# Editing a helical minibinder against a DUF4240 protein

The surface covered by the binder on this target, a DUF4240 domain-containing protein from Bacteroidota, was strongly acidic. Glutamates and aspartates lined its helices and adjoining loops, interrupted by an exposed tyrosine and phenylalanine. All structures and binding effects described here were predicted by computation, and none was measured experimentally.

Target sequence: MKEEQFWKIIEQSWEDSPQIKKQRDEAKDNEESLEQLSYKLEEDITENYIKRLSKLGKEELTEFIHFLEERIYHIDRKEIHTYTDGSDDGFLYCRCFILGMGKDYYNSIDKNPSKAKFDLEAEGFGFSAYQVYEELFNEEFDRYSSHSMESCSNSNGWSE

Starting binder sequence: MKKSEYERRIRGDLEFLKENDEEAFKEAFKEAKKAIDADEEARKEVFRKVKELKREKKRALRQ

The predicted pose of the binder on its target:
Amino acid sequence: MKEEQFWKIIEQSWEDSPQIKKQRDEAKDNEESLEQLSYKLEEDITENYIKRLSKLGKEELTEFIHFLEERIYHIDRKEIHTYTDGSDDGFLYCRCFILGMGKDYYNSIDKNPSKAKFDLEAEGFGFSAYQVYEELFNEEFDRYSSHSMESCSNSNGWSE
Amino acid sequence: MKKSEYERRIRGDLEFLKENDEEAFKEAFKEAKKAIDADEEARKEVFRKVKELKREKKRALRQ
Repeated sequence: MKEEQFWKIIEQSWEDSPQIKKQRDEAKDNEESLEQLSYKLEEDITENYIKRLSKLGKEELTEFIHFLEERIYHIDRKEIHTYTDGSDDGFLYCRCFILGMGKDYYNSIDKNPSKAKFDLEAEGFGFSAYQVYEELFNEEFDRYSSHSMESCSNSNGWSE
Repeated sequence: MKKSEYERRIRGDLEFLKENDEEAFKEAFKEAKKAIDADEEARKEVFRKVKELKREKKRALRQ
């Protein structure tokens, strides 16, 4: 799986709910709008996402999850934590929100962490891929991951 | 929202409210208990409401 295909699955999940996608695309930096979107992301968008992931084969879904883990790992940095203010698990859930908002939002926060918003979480989106894997294949997800999603596991992001 | 997921995920937000705003906790806990045996839409609605309250309190304590 290539990075473009990874982001396309997420973007298609938003496209499956056009009115919610419009709300996302028009939200800009409005905190109230982004908070409402965090609920829609976990609800309608995650439902769409689960349906799309459920169509993948075992190898494809494994590669998708590895991309997810790397993209969450990449934004495990002190400067992003500063603006999201999550505790250990809460910060992971905040990074799940940043990823679930899609490629453009993710890249915007990656380049300018000060645009991140306080305590917007999407645990339900972030872990749904593992639930799909276990349900489809009747086994726990493979632990040969190259990247941890745990907060502070990306040592370069927390260098002092 | 399935009952087991709801019970697991709502606990942290309720514990935060109990520790930081007991009045908000009492109201949120009452609604959370009623939703356990309700339908999935009712649990989803209560989950949002409790998370909104937690986020509001967390922001207030930050300042």

The 63-residue minibinder initially met the target mainly through helix 3, which ran past target E43, Y39 and E35 to the loop spanning F118 to E121. Binder helix 1 reached target E42 and E123. In each round, a script applied edits to the best design so far, called the template.

## Round 1: R8L + K51A

R8L + K51A was inferior to the starting design by the score. Binder R8, in helix 1, had formed a salt bridge with target E123, while K51, in helix 3, had bridged to E121 and rested against Y39. Leucine found no lasting partner, and alanine only grazed Y39. Removing positive charge from this acidic patch probably hurt, although neither edit was tested alone.

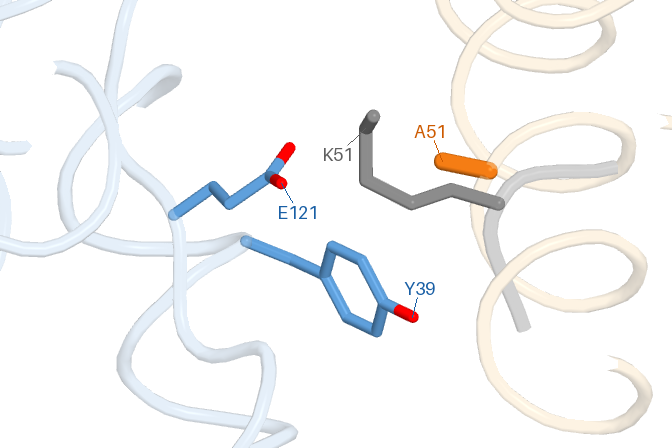
K51A beside target Y39 and E121, with the old side chain gray, the new one orange and target residues blue. Throughout, dashed lines are the polar contacts of just the one model drawn; only those that persist from model to model count as bonds in the text.

## Round 2: K54N + K58V

By the score, K54N + K58V was far inferior. Both helix 3 lysines had engaged the target's acidic loop, K54 pairing with D119 and E121, and K58 with D119. The variant could not be placed reliably on the target, so the importance of those charges could only be inferred.

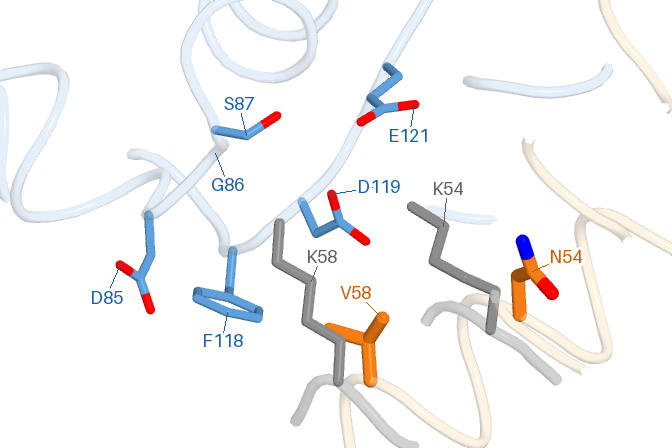
K58V and K54N with target D85, G86, S87, F118, D119 and E121.

## Round 3: K44Y + R59M

K44Y + R59M also proved far inferior. In binder helix 3, K44 had lain against target E43, and R59 had bridged to E31 while touching F118. Neutral replacements may have weakened attraction to the acidic surface, but the modelled placement was too uncertain to show new contacts.

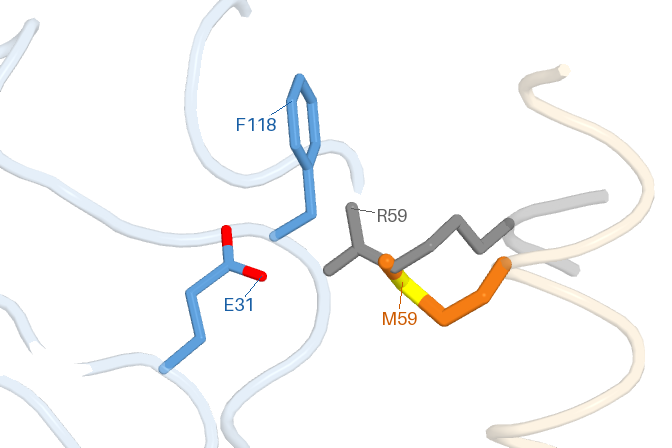
R59M near target E31 and F118.

## Round 4: Y6F + K34A

Y6F + K34A was superior by the score and became the template. Neither binder position, in helices 1 and 2 respectively, held a persistent target contact before or after. Elsewhere, target D119 gained a salt bridge with binder R62 and lost one with K54. The contacts did not clearly explain the improvement.

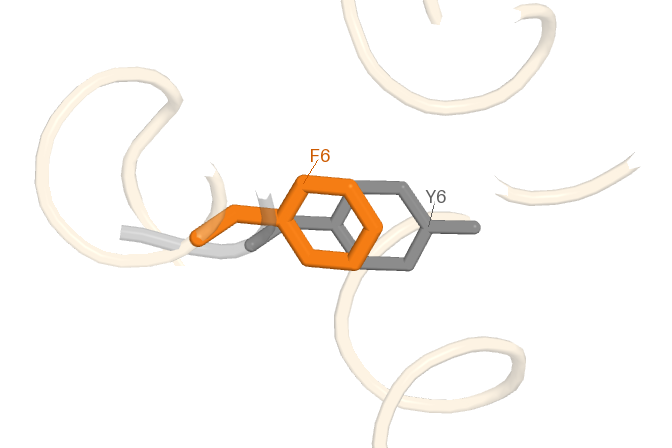
Y6F, with no target residue close enough to be drawn.

## Round 5: R48E + E52K

The charge swap R48E + E52K, in helix 3, was far inferior to the new template. Binder R48 had bridged to target E43; glutamate kept its contact with Y39 but set a negative charge beside E43. Binder K52 removed the like-charge pairing of E52 with target E35, yet only brushed E35 and Y39. Repulsion at position 48, with no bridge from K52 in return, may have been the cost.

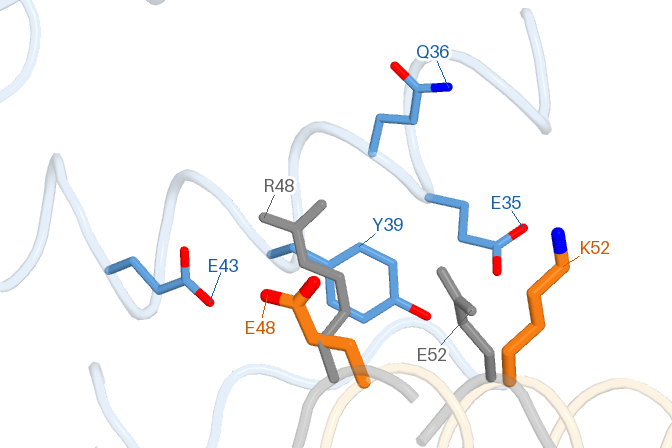
R48E and E52K facing target E35, Q36, Y39 and E43.

## Round 6: R48V + K58G

R48V + K58G gave a far inferior score. Valine still touched target Y39 but could not pair with E43, and glycine gave up the lysine's bridge to target D119. The binder shifted, and its R55 lost a bridge to target E35. Glycine may also have destabilized helix 3.

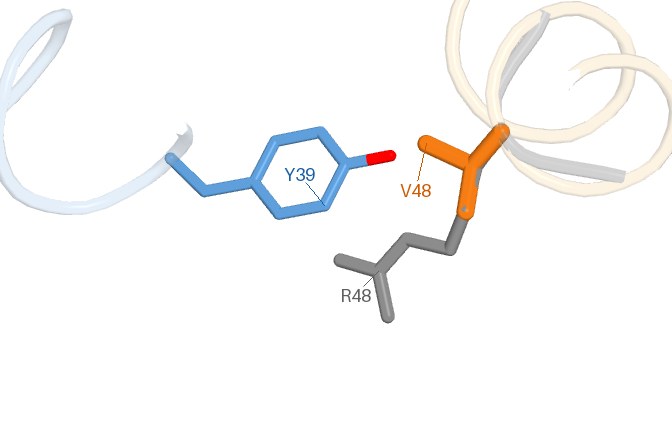
R48V beside target Y39, with the old binder laid onto the new pose.

## Round 7: F47S + K54N

The design carrying F47S + K54N was far inferior. Binder F47, in helix 3, had lightly touched target E42 and E123, and K54 had bridged to E121. Neither replacement kept a stable contact, and binder R9 lost its bridges to E42 and E123. The lost bulk and charge may have supported neighbouring interactions.

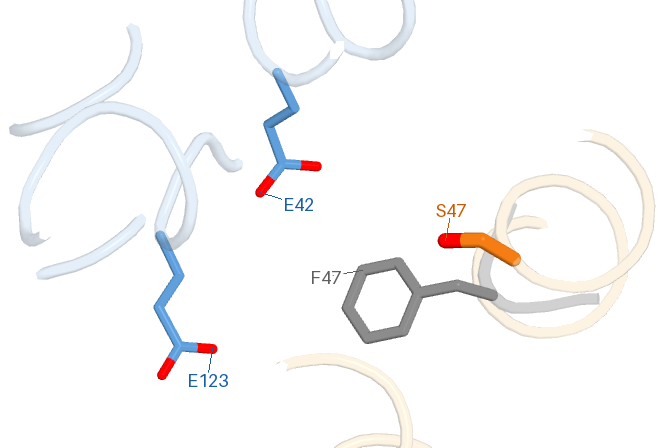
F47S near target E42 and E123.

## Round 8: K2H + R48W + E52W + R55Y

K2H + R48W + E52W + R55Y was far inferior by the score. Histidine, near the binder's N-terminus, made no lasting contact. The aromatic residues spread over the target helix around Y39, with W48 hydrogen-bonding to target E43 and Y55 to S38. However, the bridges from binder R48 to E43 and R55 to E35 were gone, suggesting that added aromatic surface could not replace their combined charge.

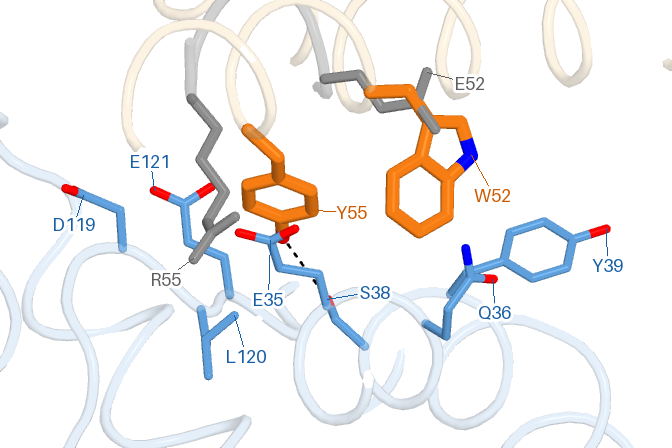
R55Y and E52W among target E35, Q36, S38, Y39 and D119 to E121.

## Round 9: R9L + K51R

R9L + K51R earned a superior score and was carried forward. Binder L9 still lay against target E42 and E123, without the former arginine's salt bridges. At binder position 51, lysine had paired with target E121 and E123; arginine paired with E42 and E123 and leaned on Y39. Its broad guanidinium group plausibly took over the role of R9 in this acidic cluster.

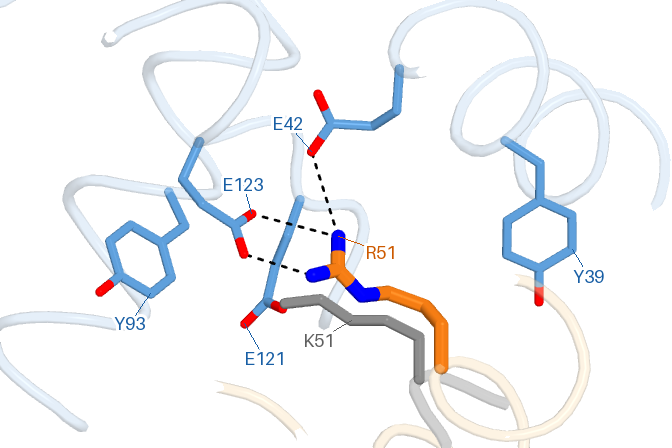
K51R among target Y39, E42, Y93, E121 and E123.

## Round 10: E52M + K58Y

Against this template, E52M + K58Y was far inferior. Binder position 52 only skimmed target Y39 with either side chain. Y58 made hydrogen bonds to target D85 and the backbone of G86 and S87, but sacrificed the lysine's bridges to D85 and E121. These loops appeared to favor positive charge over broader neutral contact.

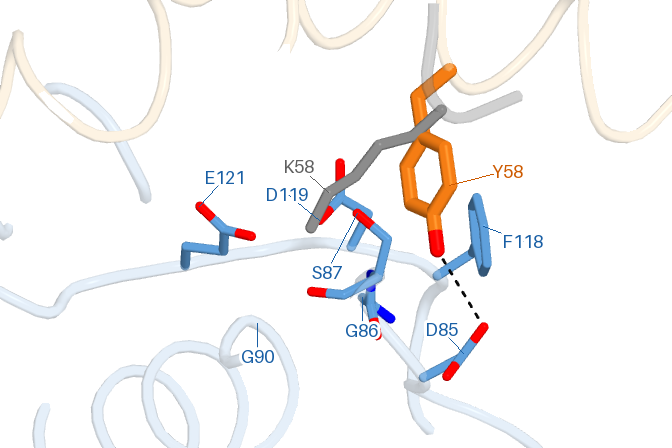
K58Y beside target D85 to S87, G90, F118, D119 and E121.

## Round 11: S4A + E5M + R48I + E52K

S4A + E5M + R48I + E52K was about level with the template by the score and was not retained. In binder helix 1, position 4 stayed free of the target, while M5 reached target G124. Binder I48 and K52 both rested on target Y39. The bridge from R48 to target E43 was therefore dispensable in this combination, perhaps offset by the new packing.

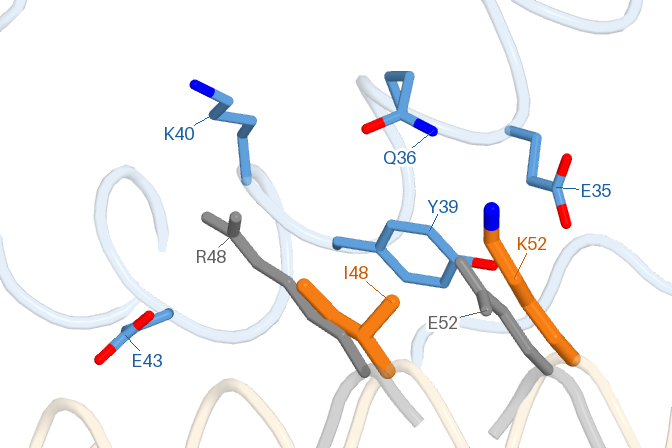
R48I and E52K with target E35, Q36, Y39, K40 and E43.

## Round 12: K2E + K54R

K2E + K54R came out far inferior. Binder position 2 lost a faint contact with target E47, whereas R54 kept the bridge to target E121 and added one to D119. These apparently favorable contacts did not account for the result, though K2E made the binder less positive against an acidic target.

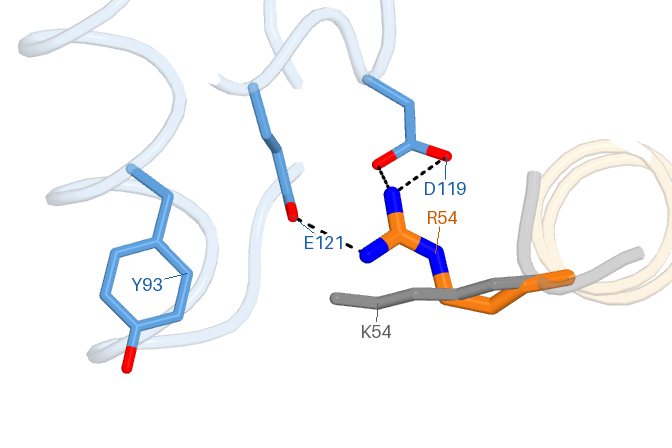
K54R near target Y93, D119 and E121.

## Round 13: L9F + R51Y

The score for L9F + R51Y was far inferior. Binder L9 and R51 had shared target E42 and E123, and no dependable binding arrangement emerged once both were aromatic. The rings may have crowded the site while leaving its carboxylates without a charged partner.

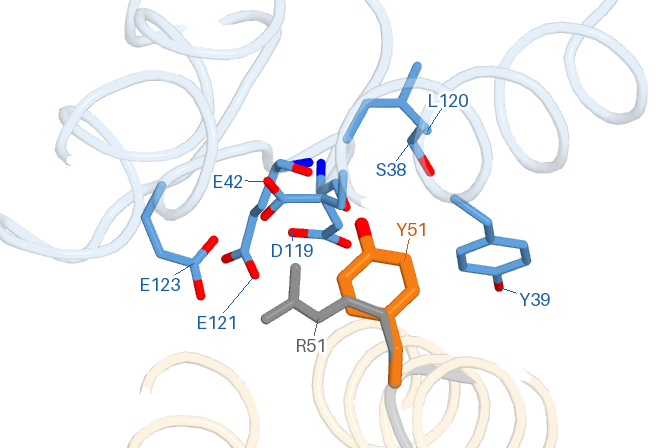
R51Y near target Y39, E42, E121 and E123, with the variant laid onto the earlier design's pose.

## Round 14: R55H + K58E

R55H + K58E was far inferior to the template. Binder R55 had bridged to target E31 and E35, whereas the shorter, mostly neutral histidine made only a hydrogen bond to the D119 backbone. Binder E58 exchanged bridges to target D85 and E121 for likely repulsion from D119 and E121.

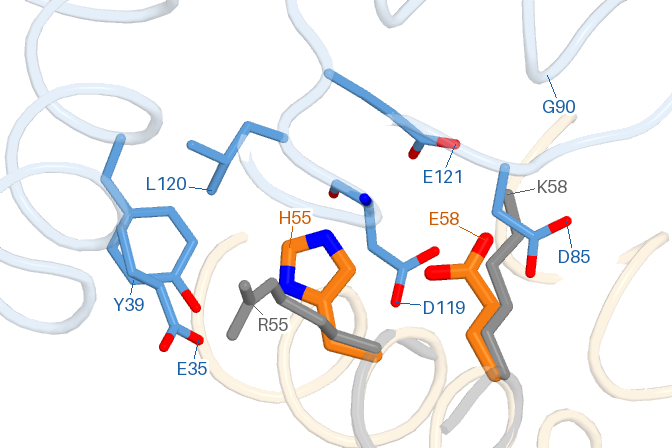
R55H and K58E among target E35, Y39, D85 and D119 to E121.

## Round 15: K44R + R51M

With K44R + R51M, the score was again far inferior. Binder R44 reproduced the lysine's contacts with target E43 and D44. M51 stayed against target Y39 but lost the bridges to E42 and E123, making it the likelier cause.

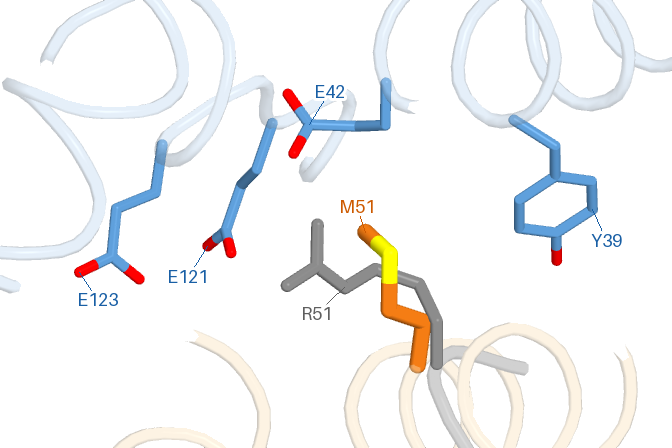
R51M with target Y39, E42, E121 and E123.

## Round 16: E5M + R48E + E52K + L53A

E5M + R48E + E52K + L53A was superior by the score and was adopted. Binder M5 lightly touched a patch including target T46, I50 and G124, while position 53 remained out of contact. Binder E48 again traded a bridge to target E43 for a like-charge approach. Unlike in round 5, however, K52 bridged to target E35, and binder K2 also paired with target E47. The swap's effect thus seemed to depend on the surrounding sequence, and no single edit could be credited.

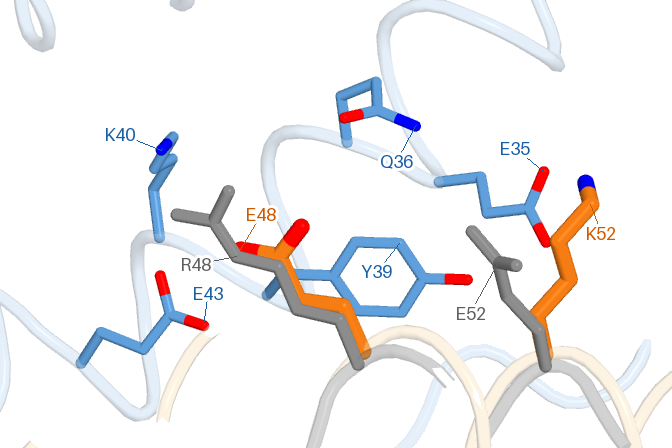
R48E and E52K beside target E35, Q36, Y39, K40 and E43.

## The final design and the target's preferences

The round 16 design was the best overall, far superior to the start by the score and with a confidently predicted interface. It carried E5M + Y6F + R9L + K34A + R48E + K51R + E52K + L53A.

Final binder sequence: MKKSMFERLIRGDLEFLKENDEEAFKEAFKEAKAAIDADEEARKEVFEKVRKAKREKKRALRQ

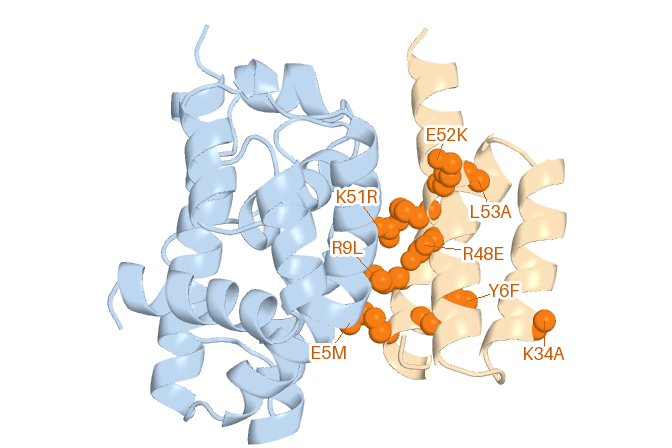
The final complex, with the target pale blue, the binder pale orange and side chains that differ from the start as orange spheres.

The predictions favored long, positive side chains along binder helix 3. Arginine suited position 51, between target Y39, E42 and E123. Binder K54 and K58 served the acidic loops at D85, D119 and E121, while K52, R55 and R59 covered target E31 and E35, and K44 reached D44. Nonpolar contact came from binder F47 against target Y39 and, with R51 present, from L9 against E42 and E123. Position 48 accepted arginine, isoleucine or glutamate, depending on accompanying edits.

The predictions disfavored every design that removed positive charge at binder position 51, 54, 55 or 58, even when aromatic replacements added contacts. Because edits always came in groups, these preferences remained inferences, but they pointed toward keeping the basic face intact and adding nonpolar contact around it.